Engineer: What is the target, and where does the binder sit?

Analyst: It is a ChrR cupin-like domain-containing protein from Laceyella, possibly just one domain of it. A nanobody sits against several of its strands and the neighbouring loops. All structures and binding effects here are computed, not measured.

Engineer: The target sequence is: MNRIYLIRRNERDYIQVGSGVSMSYLRKEADEYSLVLKMEPGSRFPMHGHHGGEQIYVVNGRVKIGQFELNEGDYFFTPFNHTQTLETEEGCNLLVCSAKKVDSAHHFSQAETTA

The starting nanobody, numbered sequentially along its chain, is: QVQLVESGGGLVQAGGSLTLSCVASGRTSDISVIGWFRQAPGKEREFVAAILDVFGATNYADSVKGRFTISRDDAKNTVYLQMNSLKPEETAVYYCAAIVRPKAHLREEYVDYWGQGTQVTVSS

Predicted complex (target, then binder):
């Protein structure tokens, strides 16, 4: 969709993607996406990186991503093909956006080996 | 544009298994959710299963949970529906369906592309 649009908070269309975890798309154009991930208290979600990785912003609540604890307003980046477990005790809402693939064929192959 | 081609339908005994395939071609990167509907004779077309582009999240109709599994092979642009413990009432034409808008629910009114359908017949 190549035009200005607005999605009100109450117009979000959530679908369950895990136990106590739901998502709503905000944008989807080919490999580009933005979505809200809603996690209920006590939920866990194994998030597998997509294409160029994910940008994660904590809209509200608290979330543990792997060994990192994030609070409201924190930003987290995970590269392509990383799996990170998201955990929340209190619940949270996260903005999750695709990252642009910083890529050549050579770089893409090395990104899969992870540090 | 997206084209969807189903295969794998046929005749199977009650309690048996069958795997359907849906090969997607064209602008397949635009697909946000893809899955299956079915239509039994004289009935409305109904949702069976879907798989989202992101996270590989799956959703099933209550009537097939635990017996059917949807999966995909991105290298082949193919979505599979593994159907186990089939019942005679599951005799229907099965349709592959895709949405290319930012929708996560595979609802019939949002479907942008349909396959031709493949017949599944479950003998009692």

What happens with V54I plus K103A?

Analyst: In the nanobody's CDR2, Val54 rests against target Met23, Tyr25 and Tyr33, while Lys103 in CDR3 only grazes Tyr25. Predicted affinity falls, so the starting design remains the baseline. Ile54 trades Tyr25 for Leu35, and Ala103 stays peripheral. Losing that Tyr25 contact may matter, but neither replacement is isolated.

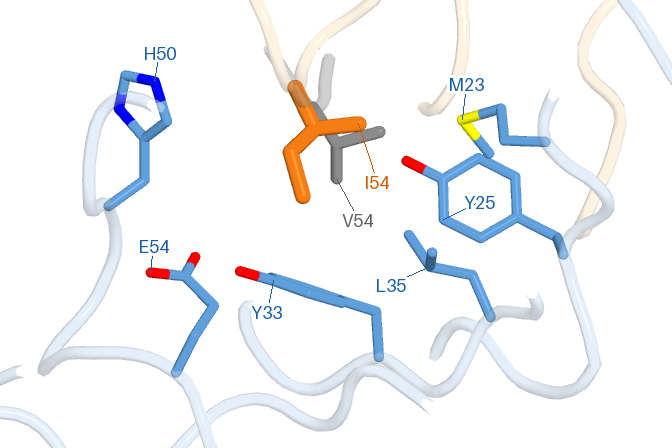
V54I near target Met23, Tyr25, Tyr33 and Leu35, with the old side chain gray, the new one orange and target residues blue. Each close-up shows one of several predicted models, with close polar atoms joined by dashes; the discussion ignores those that don't recur across predictions.

Engineer: How about S29F, D30M and S32Y in CDR1?

Analyst: Ser29 touches target Ala30 and makes a backbone hydrogen bond to Lys28. Asp30 skims both, and Ser32 meets Tyr25 and Lys28. The modelled interaction gets much weaker, with no reliable placement of the binder. The added bulk may crowd the loop.

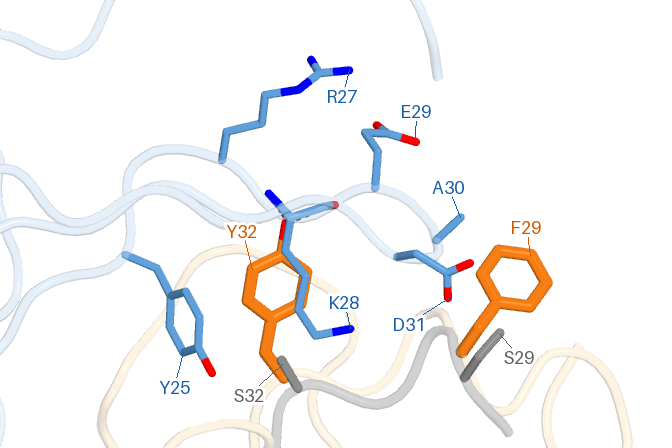
S29F and S32Y beside target Tyr25, Lys28 and Ala30.

Engineer: And F55G?

Analyst: Phe55 in CDR2 nestles among target Met23, Leu35, Phe45 and Met47. This mutant badly underperforms in silico, and its position is uncertain. Glycine presumably leaves that hydrophobic pocket empty.

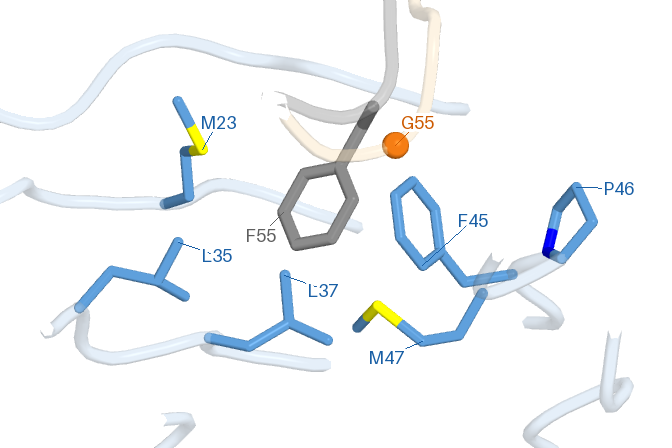
F55G among target Met23, Leu35, Phe45 and Met47.

Engineer: What about S29W, L52I and H105M together?

Analyst: Besides Ser29 at target Lys28 and Ala30, this involves Leu52, against target Ile15 and Met23, and His105, which touches Ile15 and hydrogen-bonds to Asp13 and the Tyr14 backbone. Predicted affinity falls. Trp29 keeps the serine's contacts, Ile52 exchanges Met23 for Tyr25, and Met105 merely touches Asp13. Losing the histidine's hydrogen bonds may outweigh contacts gained elsewhere.

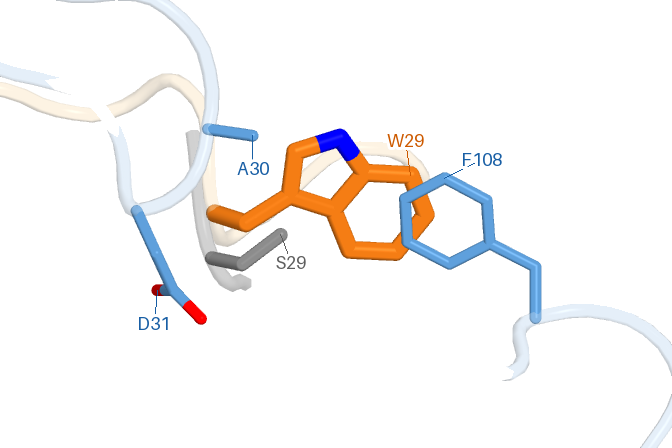
S29W near target Ala30, Asp31 and Phe108.

Engineer: What does F55A do?

Analyst: It trims the ring lying among target Met23, Leu35, Phe45 and Met47 to a methyl group. The modelled interaction weakens sharply, leaving no dependable pose. Like glycine, alanine is probably too small for the pocket.

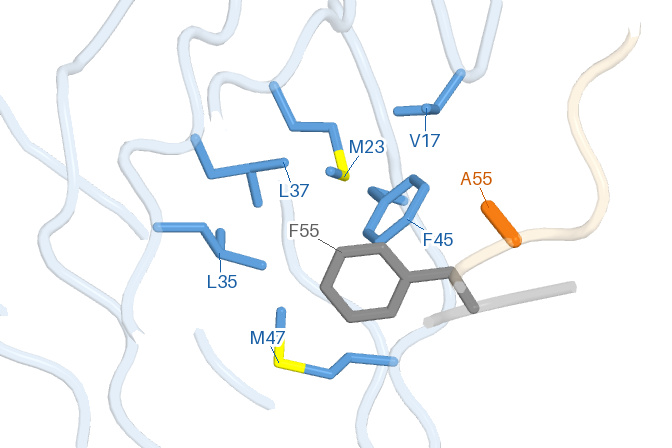
F55A among target Met23, Leu35, Phe45 and Met47.

Engineer: And D30M with H105I?

Analyst: Asp30 lies at the fringe, by target Lys28 and Ala30, while His105 hydrogen-bonds to target Asp13 and Tyr14. Predicted affinity falls steeply, and the binder cannot be placed with confidence. Isoleucine's side chain cannot make those bonds, but D30M also appears in the unsuccessful CDR1 mutant, so either could be responsible.

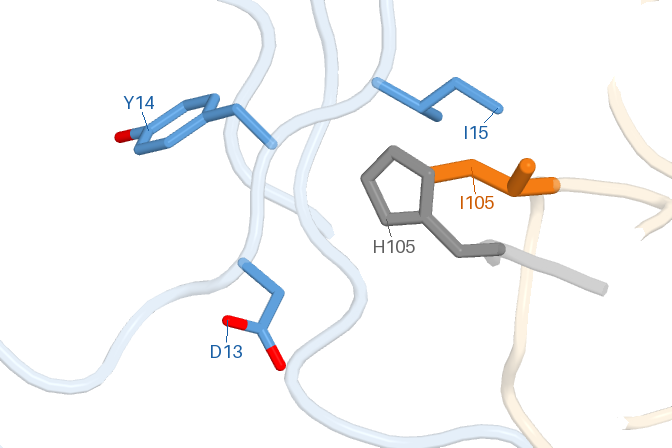
H105I beside target Asp13, Tyr14 and Ile15.

Engineer: How does V54L fare?

Analyst: Val54 contacts target Met23, Tyr25 and Tyr33. With leucine, predicted affinity is essentially unchanged, and the baseline stays. Leu54 keeps both tyrosines and swaps Met23 for His50, while binder Ala104 gains a backbone hydrogen bond to target Asp13. Extra hydrophobic bulk seems to buy nothing here.

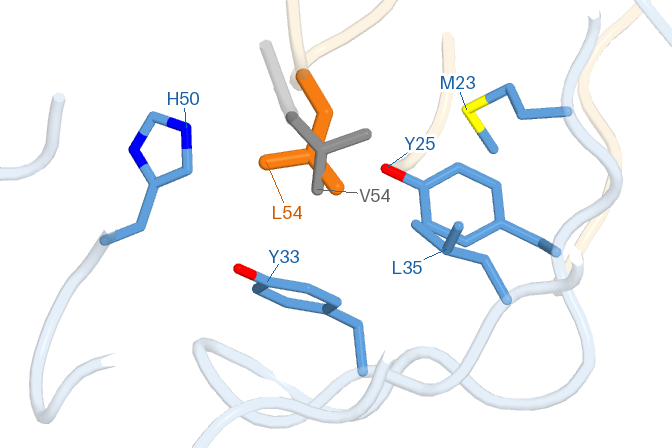
V54L near target Met23, Tyr25, Tyr33 and His50.

Engineer: What about S29G, F55Y and A104V?

Analyst: Ser29 meets target Lys28 and Ala30, Phe55 fills the pocket, and Ala104 in CDR3 touches target Ile15 and Tyr25. The mutant outperforms in silico and becomes the baseline. Gly29 keeps the Lys28 bond and adds a backbone-to-backbone bond with target Asp31. Tyr55 remains in the pocket and hydrogen-bonds to target Glu54, while Val104 extends to Asp13 and Tyr14. The backbones of binder Ile31 and Val54 also bond to Lys28 and Tyr25, respectively. Any of the replacements could contribute.

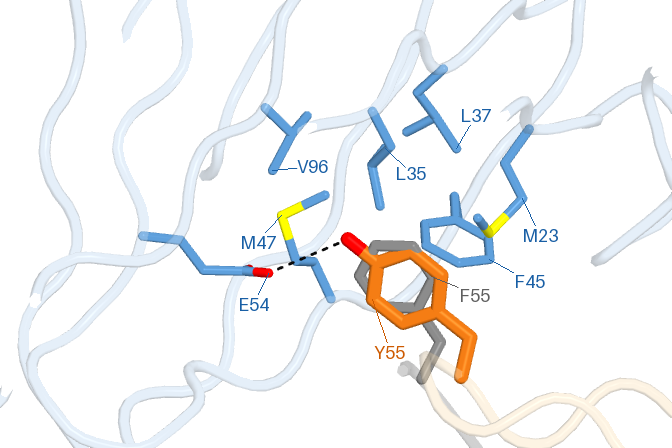
F55Y among target Met23, Leu35, Phe45, Met47 and Glu54.

Engineer: And V54T on that baseline?

Analyst: Val54 now lies against target Tyr25 and Tyr33, with its backbone bond to Tyr25. The modelled interaction gets stronger, and T54 carries forward as the replacement V54T joins the baseline. Threonine retains those contacts, reaches Leu35 and adds a side-chain hydrogen bond to Tyr25. It likely helps by offering a hydroxyl within valine's shape.

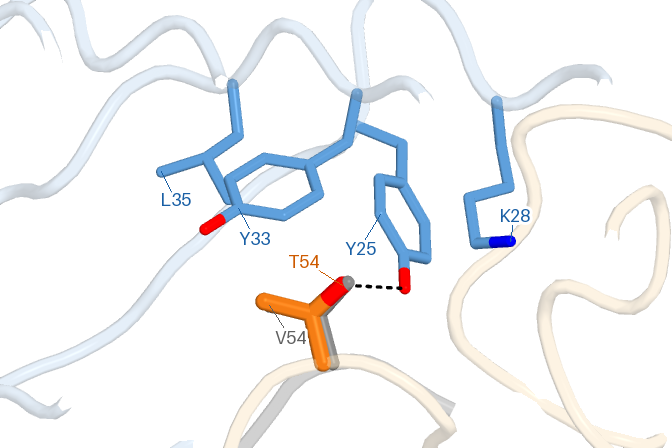
V54T beside target Tyr25, Tyr33 and Leu35.

Engineer: What comes of G29V with A57Y?

Analyst: Gly29 makes backbone bonds to target Lys28, Ala30 and Asp31, and Ala57 in CDR2 touches target Val17. Predicted affinity falls a long way. Val29 loses the bonds to Ala30 and Asp31, while Tyr57 adds contact with Gln16. Branched valine may restrict a backbone shape that glycine allows, though the tyrosine could also be costly.

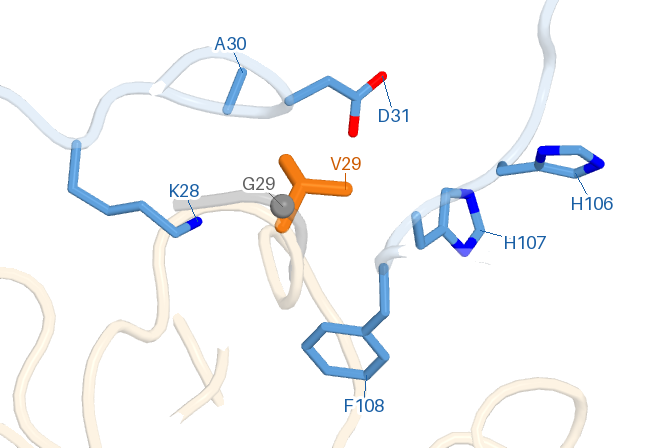
G29V near target Lys28, Ala30 and Asp31.

Engineer: How about L52R, T54I and V104F?

Analyst: Leu52 contacts target Met23 and Tyr25, Thr54 hydrogen-bonds to Tyr25, and Val104 covers Asp13, Tyr14, Ile15 and Tyr25. The mutant underperforms severely in silico, with no trustworthy pose. Crowding around Tyr25 and loss of the threonine hydroxyl are both plausible causes.

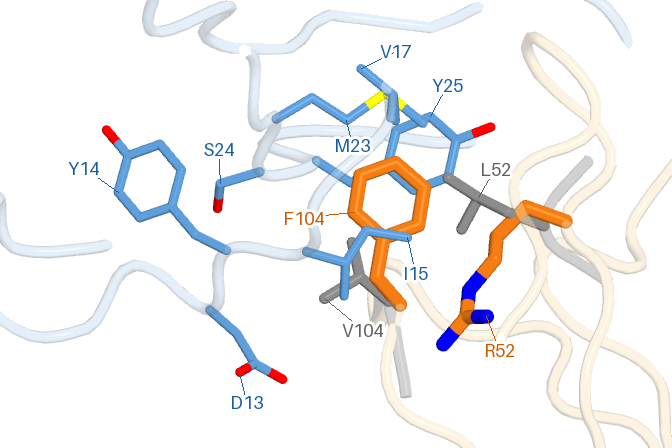
V104F and L52R near target Ile15, Met23 and Tyr25.

Engineer: And D30G with Y55L?

Analyst: Asp30 now hydrogen-bonds to the backbone of target Ala30. Tyr55 occupies the pocket and bonds to target Glu54. The modelled interaction gets far weaker, and the arrangement is unresolved. Leucine may fill the pocket less well than a ring, but losing the aspartate could matter too.

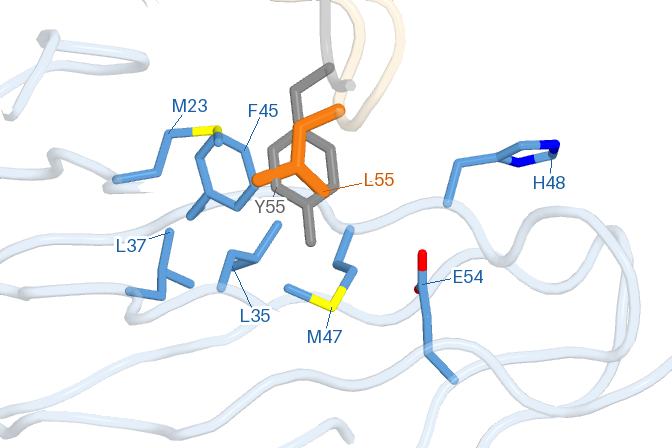
Y55L among target Met23, Leu35, Phe45, Met47 and Glu54.

Engineer: What does Y55R do alone?

Analyst: Tyr55 sits among target Met23, Leu35, Phe45 and Met47, beside Glu54. Predicted affinity falls heavily, and no convincing pose emerges. Despite the nearby acid, a flexible, charged side chain probably suits these hydrophobic walls poorly.

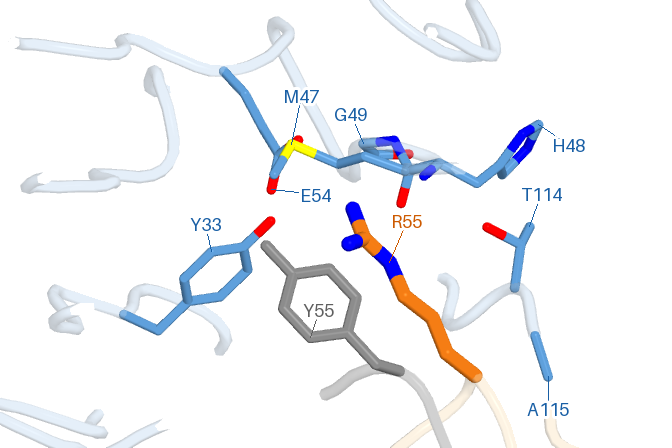
Y55R laid onto the earlier design's pose, near target Tyr33, Met47 and Glu54.

Engineer: And D53F?

Analyst: Asp53 in CDR2 forms a salt bridge with target Lys28. The modelled interaction becomes much weaker. Phe53 still touches the lysine but cannot pair with its charge. The cause could be that loss or the ring's bulk.

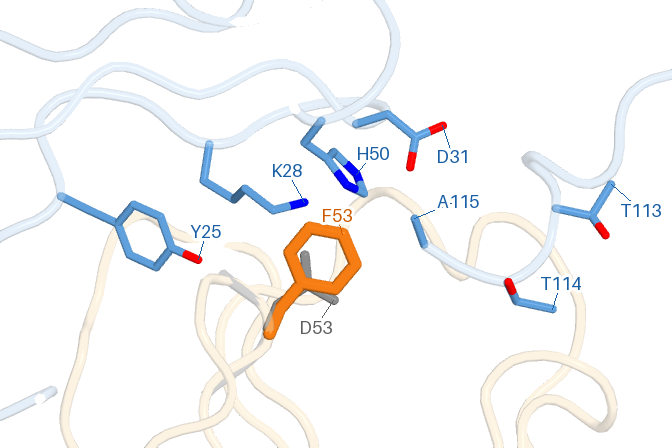
D53F near target Tyr25, Lys28 and Asp31.

Engineer: What about D53S?

Analyst: It also removes the aspartate paired with target Lys28. Predicted affinity stays about level, and the baseline keeps Asp53. Ser53 only brushes Tyr25 and Lys28. The salt bridge therefore seems dispensable, which points to size or hydrophobicity as phenylalanine's problem.

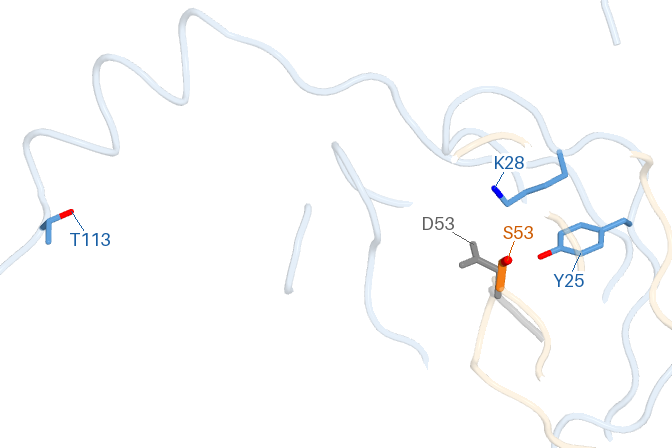
D53S near target Tyr25 and Lys28.

Engineer: How do L52E and N59E fare together?

Analyst: Both are in CDR2, where Leu52 rests on target Met23 and Tyr25 and Asn59 hardly reaches Ile15. Predicted affinity rises, making this the baseline. Glu52 keeps leucine's contacts, adds Ile15 and hydrogen-bonds to Tyr25, while Glu59 settles against Ile15. Binder Tyr55 gains target Val17 but loses its bond to Glu54. Glutamate may suit by combining a carbon stem for packing with a polar tip, though the replacements' shares are unknown.

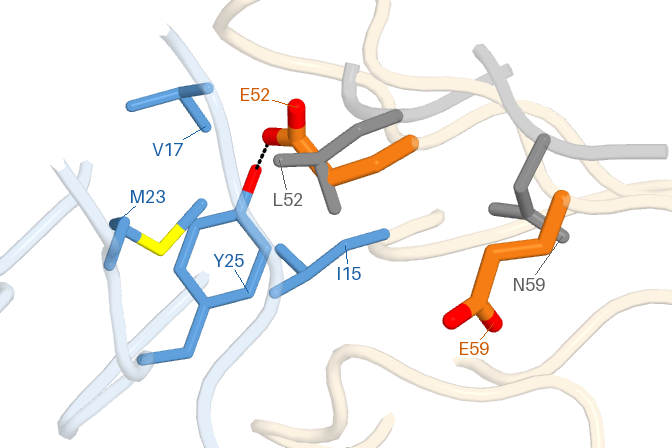
L52E and N59E near target Ile15, Val17, Met23 and Tyr25.

Engineer: And P102V?

Analyst: Pro102 in CDR3 lies along target Tyr25, Leu26 and Arg27. This mutant underperforms in silico. Val102 exchanges Arg27 for Ile7 and the binder shifts. Its Ser32, Val104 and His105 lose contact with target Lys28, Ser24 and Asp13, respectively. Proline's rigidity probably helps hold the loop in place.

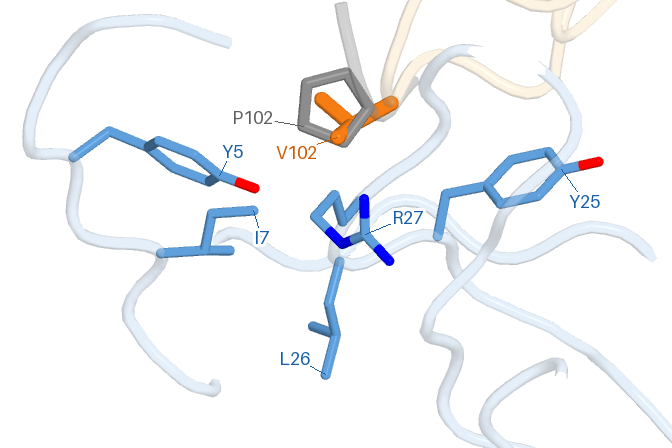
P102V near target Ile7, Tyr25, Leu26 and Arg27.

Engineer: Which design is best overall?

Analyst: The one carrying S29G, L52E, V54T, F55Y, N59E and A104V. It far outperforms the start in silico, with a confidently modelled interface.

Its sequence is: QVQLVESGGGLVQAGGSLTLSCVASGRTGDISVIGWFRQAPGKEREFVAAIEDTYGATEYADSVKGRFTISRDDAKNTVYLQMNSLKPEETAVYYCAAIVRPKVHLREEYVDYWGQGTQVTVSS

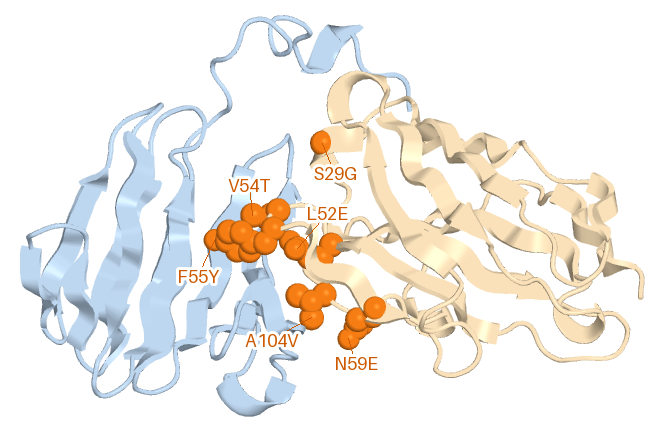
The final complex, with the target pale blue, the binder pale orange and side chains that differ from the start as orange spheres.

Engineer: So what does this target want from a binder?

Analyst: The predictions favor an aromatic ring at binder position 55, in the pocket of target Met23, Leu35 and Phe45. Tyrosine's bond to target Glu54 appears optional. Around target Tyr25, they favor side chains that both pack and hydrogen-bond: Thr54 and, with less direct evidence, Glu52.

In CDR3, they favor rigid Pro102, with Val104 and His105 against target Asp13 through Ile15. Binder Arg107 adds a salt bridge to Asp13, and Glu59 covers Ile15. In CDR1, Gly29 and Asp30 provide hydrogen bonds along the target stretch from Lys28 to Asp31. Support for Gly29, Asp30, Glu59, Val104 and His105 comes only from combined replacements.

Position 53 does best small and polar, as aspartate or serine. The predictions argue against tiny or positively charged residues at 55, a bulky ring at 53, valine at 102 and, more tentatively, large hydrophobic side chains in CDR1.